A tryptophan on a β-strand is the most distinctive residue of the site examined here, a surface of a DUF3168 domain-containing protein from Pseudomonadota that is formed mainly by strands. All structures and changes in binding were computational predictions, and none was checked by measurement.

The target sequence was: MTAIGWELQQAVIEALQGDSEIMAIANGIYDFVPETAAMPYVRAAVVSSRPWSAKTFDGREDVVRLDIWSESLSRQTVLTLMDLARTRLTSAALSMTGATVVLVNFEFGEIIAEPDGEALHGVMRFRVLAQ

The starting 74-residue minibinder was: MLSYEQLREIMNMLVREAEESPDDRELVRFVRRFLEMLYESIREALEEDPESEELQEFFEEVSRKKDEFRERYR

Modelled complex:
């Protein structure tokens, strides 16, 4: 586990936890989802990490995935959390002490409906360049 | 996220480095990705502040660099 990869993982969770609008809806923001987790919740993880370097720039390209789970009968809960998370992570709230966030892009989001209709699953992907 | 001035400087340095080493395929791929990400970041910022002349000018500059780079290093 690299120091930058672990630090970004923590920074994402802390950024989301620090947003009062998110926390008014979500019961928790997790790296590892406990069996006792109550929906709605957000799981956040760095799922890919690639170093890159140039003469004038040495850094990493990381991919962050969010999984948002809700038992709401309405898509609004998941869509609201996705919008809030997008805004939060693409703002200055995402920061680290051991590395500098160069750019953060939101790449896509989608909702996957459970076949029985009892839960909704939002998926989001962000790309982070850090040095 | 870095400031727009810092991002412009990184953009210019990366483009120059690729010009000096055009056969370095990994560098070219990296610079292409950076320009694409910067373009999208500024586009989103403009959606939130469409009257910003500074963002409009930077968007045009980055758009031009992105397109020129894509054409030069196909």
């Amino acid at each position: 586990m690299t120091a930058i990869g672990w630090e970004l993982q923590q920074a994402v969770i802390e950024a989301l936890q620090g947003d009062s609008e998110i926390m008014a809806i979500a019961n928790g923001i997790y790296d590892f989802v406990p069996e006792t987790a109550a929906m709605p919740y957000v799981r956040a993880a760095v799922v890919s990490s690639r170093p890159w370097s140039a003469k004038t720039f040495d850094g990493r390209e990381d991919v962050v995935r969010l999984d948002i789970w809700s038992e709401s009968l309405s898509r609004q809960t998941v869509l609201t959390l996705m919008d809030l998370a997008r805004t939060r992570l693409t703002s200055a709230a995402l920061s680290m002490t051991g590395a500098t966030v160069v750019l953060v892009n939101f790449e896509f989001g989608e909702i996957i409906a459970e076949p029985d209709g009892e839960a909704l699953h939002g998926v989001m992907r962000f790309r982070v360049l850090a040095q | 996220m870095l400031s727009y001035e810092q991002l412009r400087e990184i953009m210019n340095m990366l483009v120059r480095e690729a010009e000096e080493s055009p056969d370095d395929r990994e560098l070219v791929r990296f610079v292409r990705r950076f320009l694409e990400m910067l373009y999208e970041s500024i586009r989103e910022a403009l959606e939130e502040d469409p009257e910003s002349e500074e963002l409009q000018e930077f968007f045009e500059e980055v758009s031009r660099k992105k397109d020129e780079f894509r054409e030069r290093y196909r």

In what follows, residues numbered below 50 belong to the binder, and those from 50 upward to the target. The binder's N-terminal loop lay along Thr100 to Leu103, its first helix reached Ala54 to Phe57, and its second helix crossed from Trp52 toward Asn105 and Arg86. Each variant was made from, and compared with, the best design so far, called the working design.

The first variant combined Glu17→Asp, Leu27→Ile, Glu36→His and Met37→Phe. Glu17 had hydrogen-bonded to Lys55 and Thr56, and Met37 had packed against Leu103, Asn105, Arg127 and Leu129; the other two were peripheral. The resulting complex was predicted to be much looser. Asp17 lost the backbone bonds, and Phe37 lost Leu103 and Asn105, so both anchors were probably weakened.

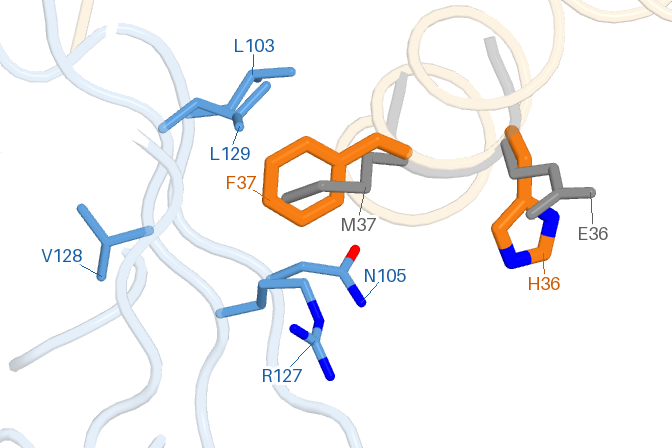
Met37→Phe and Glu36→His near Leu103, Asn105, Arg127 and Leu129, with old side chains gray, new ones orange and target residues blue. Each close-up shows one of several predicted models, with close polar atoms joined by dashes; the text counts only contacts that most of the models share.

Leu7→Trp and Met37→Arg replaced residues that both touched Leu103. The computed result was a large loss, with no reliable pose. Placing a positive charge beside Arg127 may have contributed.

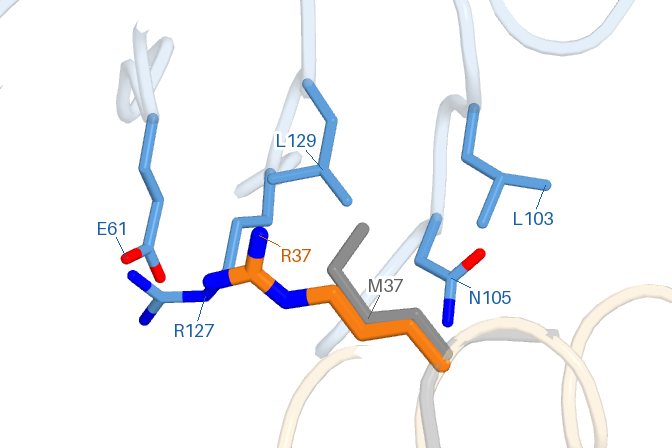
Met37→Arg near Leu103, Asn105 and Arg127, laid onto the earlier design's pose.

Glu17→Trp, Phe30→Val and Leu38→Phe altered contacts with the Lys55–Thr56 loop, Trp52 and Leu103, respectively. With these mutations, predicted binding weakened sharply. The binder could not be placed confidently, although tryptophan would be unable to reproduce the carboxylate's hydrogen bonds.

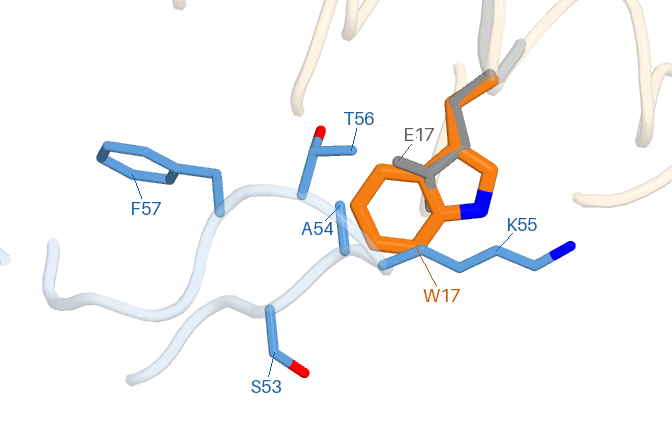
Glu17→Trp beside Ala54 to Phe57, superimposed on the earlier design's pose.

The next variant carried Leu2→Phe, Ile10→Leu, Leu27→Val and Met37→Leu. Leu2 had rested on Thr100 and Val102, Ile10 on Phe57, and Met37 on the patch around Leu103, while Leu27 grazed Ala54. Modeling suggested that the binder retained its affinity. Phe2 additionally reached Gln131, but packing on Leu103 diminished, perhaps offsetting this. The working design was unchanged.

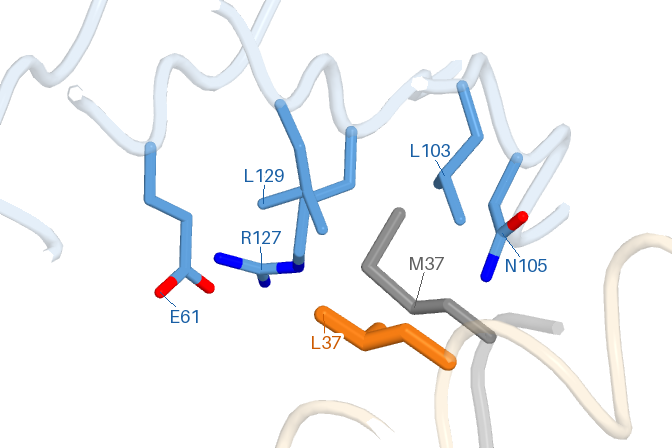
Met37→Leu among Leu103, Asn105, Arg127 and Leu129.

Leu2→Met, Leu7→Glu, Phe34→Arg and Glu40→Asp changed the hydrophobic residues covering Thr100, Val102 and Leu103, and a glutamate at the fringe of Asn105. The modeled complex was far looser and had no dependable pose. Charges at positions 7 and 34 plausibly suited this nonpolar patch poorly.

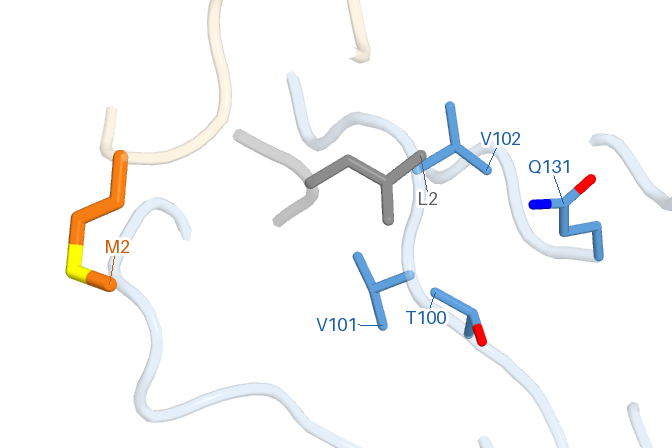
Leu2→Met near Thr100, Val102 and Gln131, shown on the earlier design's pose.

Met13→Ser and Phe30→Met replaced side chains that packed on Thr56 and Trp52, respectively. The prediction was a gain, and this variant became the working design. Ser13 only brushed Thr56, whereas Met30 touched both Trp52 and Ser53, and Phe34 acquired a contact with Leu129. Flexible methionine may have fitted the strand better, although some N-terminal contacts were lost.

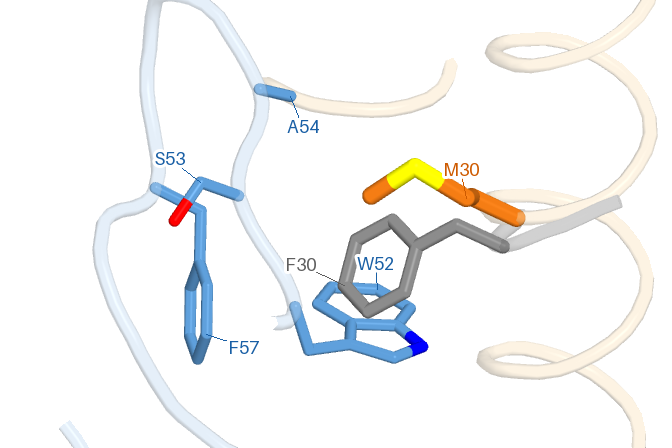
Phe30→Met beside Trp52 and Ser53.

Arg33→His, Ser41→Asn and Glu44→Gln all lay in the second helix. Arg33 had formed a salt bridge with Glu61 while lying close to Arg127, Ser41 had scarcely reached Leu103 and Asn105, and Glu44 had paired with Arg86. Predicted binding improved, and all three mutations were carried forward. His33 hydrogen-bonded to Glu61, Asn41 to Asn105 and the Val104 backbone, and Gln44 to Arg86 and the Phe106 backbone. Amides can satisfy exposed backbone groups along a strand, and this, with less repulsion from Arg127, probably outweighed the lost salt bridges.

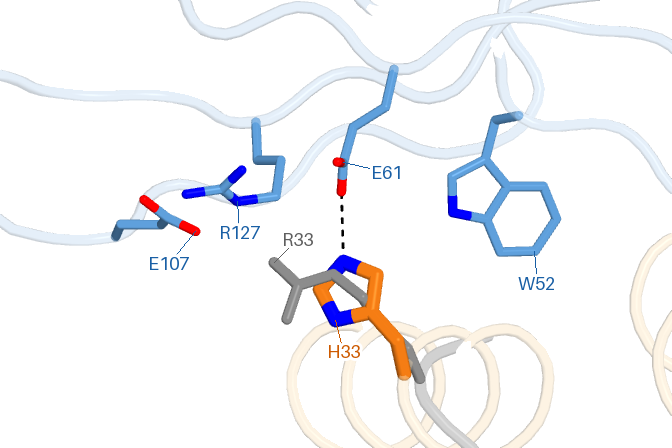
Arg33→His with Trp52, Glu61 and Arg127.

Met1→Phe, Leu7→Phe, Leu14→Ser and Glu17→Asp were then combined. Met1 and Leu7 had shared Leu103, Leu14 had packed on Trp52, and Glu17 had held the Lys55–Thr56 loop. The binder was modeled as losing much of its affinity. Here Asp17 preserved the loop contacts, so likelier causes were Ser14 leaving Trp52 and Leu2 losing its backbone bonds to Val101 and Val102.

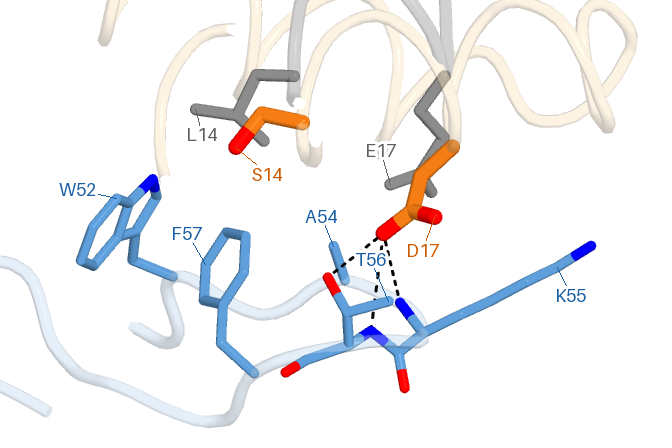
Glu17→Asp and Leu14→Ser near Trp52, Lys55, Thr56 and Phe57.

Leu2→Tyr, His33→Phe and Phe34→Tyr changed the residues bonded to the Val101–Val102 backbone, bonded to Glu61, and packed on Trp52 and Leu129, respectively. The predicted complex was looser. Tyr2 bonded to Gln131 instead of the strand, and Phe33 packed more widely but could not hydrogen-bond to Glu61. The added packing apparently did not compensate.

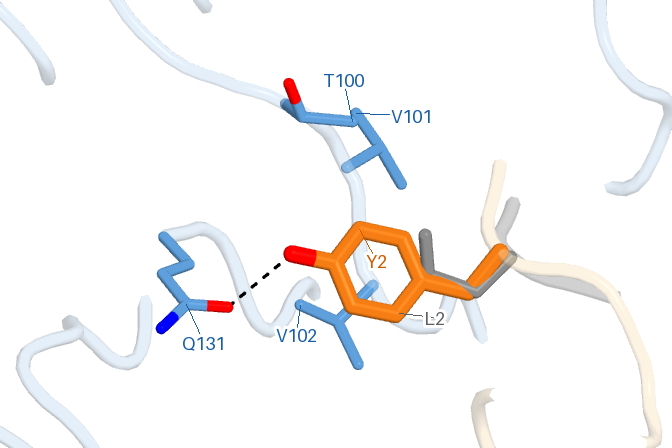
Leu2→Tyr beside Thr100, Val101, Val102 and Gln131.

Leu2→Ser and Leu27→Val shortened the residue resting on Thr100 and Val102 and the one skirting Ala54. The computed outcome was a loss. Neither new residue kept a steady contact. Since Val27 had appeared earlier in a neutral variant, detachment at position 2 was the more probable cause.

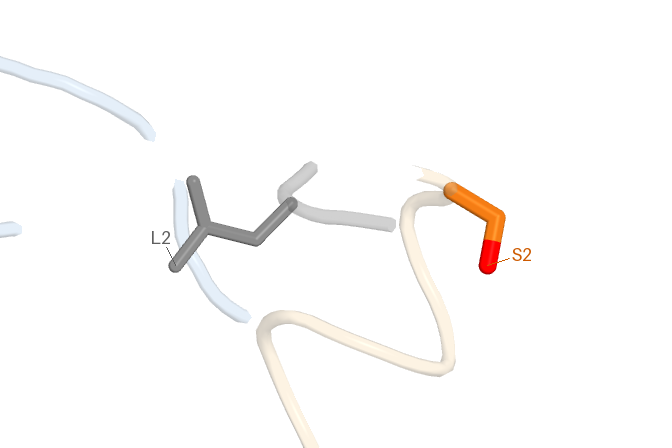
Leu2→Ser, with the old binder laid onto the new pose and no target residue close enough to draw.

Leu7→Ile and Glu17→Arg affected the contacts with Val102 and Leu103 and with the Lys55–Thr56 loop. Predicted binding held steady, and neither was adopted. Ile7 made little contact and Arg17 bonded only to the Thr56 backbone, but new packing by Ile10, Leu14 and Leu27 may have compensated.

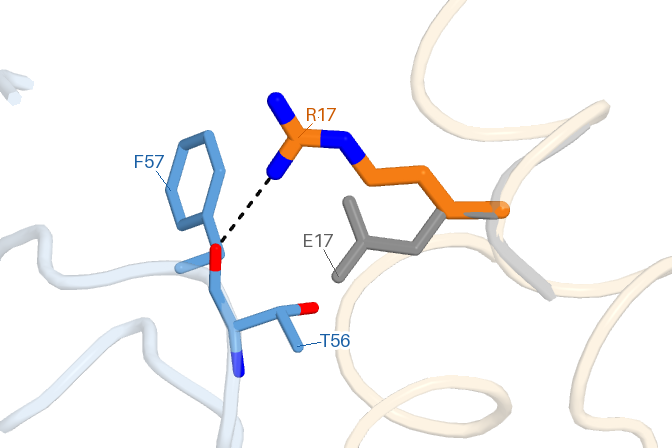
Glu17→Arg near Thr56 and Phe57, with the old binder laid onto the new pose.

Leu7→Met and Glu17→Pro revisited those positions, together with Met30→Phe over Trp52 and Ser53. Modeling indicated that the binder lost affinity. Phe30 extended to Ala54 and Phe57, but Leu14 left Trp52. Pro17 made no stable contact, and proline may also have distorted the helix.

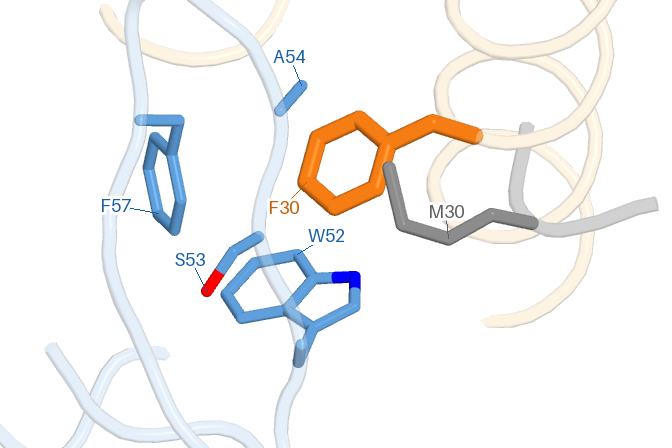
Met30→Phe against Trp52, Ser53, Ala54 and Phe57.

In the variant bearing Leu7→Asn, Phe34→Leu and Glu47→Asn, the original leucine had touched Val102 and Leu103, the phenylalanine Trp52 and Leu129, and the glutamate nothing consistently. The modeled complex was about as tight as before, so the working design stood. Asn7 bonded to the Val102 backbone and Leu34 kept Trp52, suggesting some latitude at both positions.

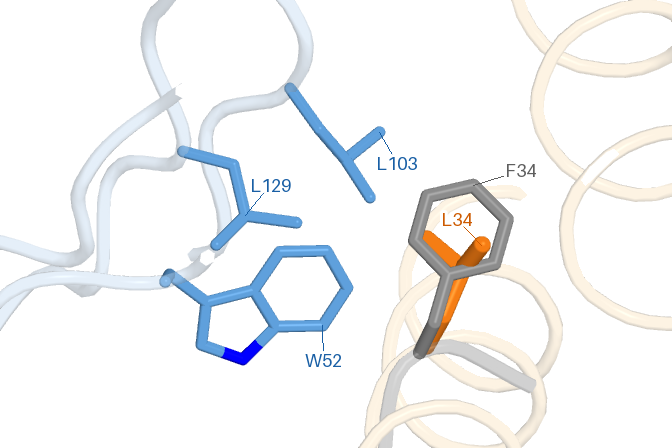
Phe34→Leu with Trp52, Leu103 and Leu129.

Met30→Phe, His33→Glu and Asn41→Leu replaced the partners of Trp52 and Ser53, of Glu61, and of Leu103 to Asn105. The prediction was a large loss. Phe30 touched only Trp52, Glu33 traded Glu61 for a salt bridge with Arg50, and Leu41 could form no side-chain hydrogen bonds. Losing these polar anchors together was probably costly.

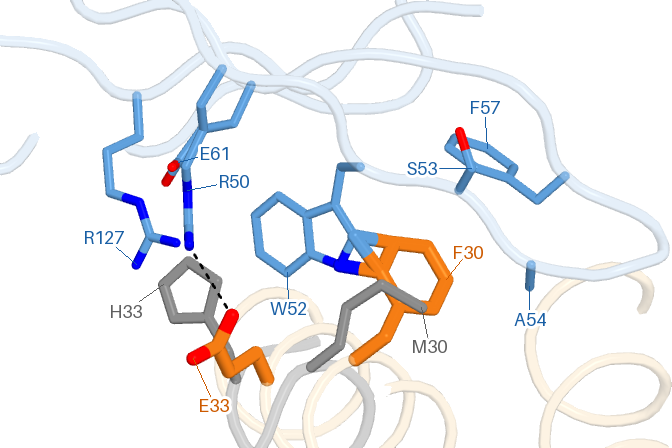
Met30→Phe and His33→Glu near Arg50, Trp52, Glu61 and Arg127.

Leu2→Phe, Leu7→Lys, Ile10→Leu and Met37→Leu changed residues packed on Thr100 and Val102, on Val102 and Leu103, on Phe57, and on Leu103 and Arg127, respectively. Predicted binding improved, and this became the working design. Phe2 added Gln131, Leu10 kept Phe57, Leu37 kept Arg127 and its backbone bond to Asn105, and Lys7 hardly touched the target. Three of these mutations had appeared in a neutral variant, so the new background, Lys7 or the retention of Leu27 may have mattered; the contacts did not settle this.

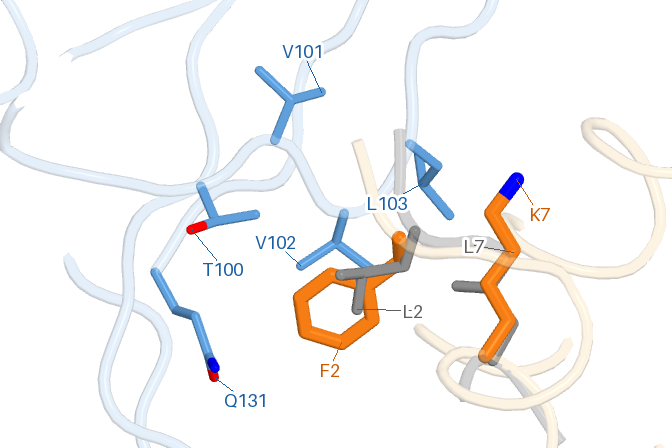
Leu2→Phe and Leu7→Lys along Thr100 to Leu103 and Gln131.

Met1→Lys and Asn41→Gln replaced the residue packed on Val101 and the amide bonded to Val104 and Asn105. Modeling suggested a loss of affinity. Lys1 kept Val101 and bonded to the Thr90 backbone, but Gln41 lost its hydrogen bonds, presumably because the longer side chain misplaced the amide.

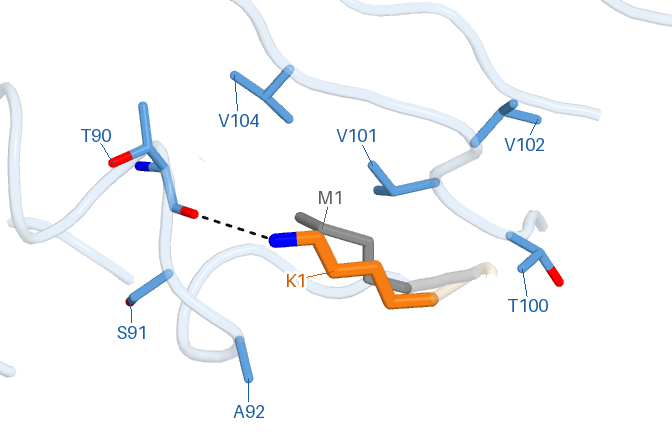
Met1→Lys near Thr90, Ser91 and Val101.

The best design overall therefore carried Leu2→Phe, Leu7→Lys, Ile10→Leu, Met13→Ser, Phe30→Met, Arg33→His, Met37→Leu, Ser41→Asn and Glu44→Gln. It was predicted to bind far better than the starting design, through a confidently modeled interface.

Its sequence was: MFSYEQKRELMNSLVREAEESPDDRELVRMVRHFLELLYENIRQALEEDPESEELQEFFEEVSRKKDEFRERYR

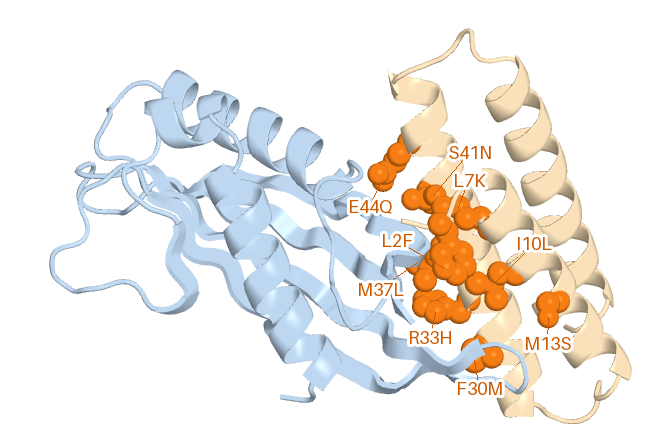
The final complex, with the target pale blue, the binder pale orange and side chains that differ from the start as orange spheres.

Because every variant combined mutations, the preferences at individual positions remained inferences. The predictions favored hydrophobic cover of Trp52 by Leu14, Met30 and Phe34, with leucine or phenylalanine at position 2 against Thr100 and Val102, and aliphatic residues at 10 against Phe57 and at 37 against Arg127. They also favored well-placed hydrogen bonds, from Glu17 to the Lys55–Thr56 loop, His33 to Glu61, Asn41 to Val104 and Asn105, and Gln44 to the Phe106 backbone. Position 7 accepted isoleucine, asparagine or lysine. The substitutions to avoid, as they appeared only in variants predicted to bind less well, included aromatics or glutamate at 7, serine at 2 or 14, proline or tryptophan at 17, phenylalanine or arginine at 37, and either tested replacement of Asn41.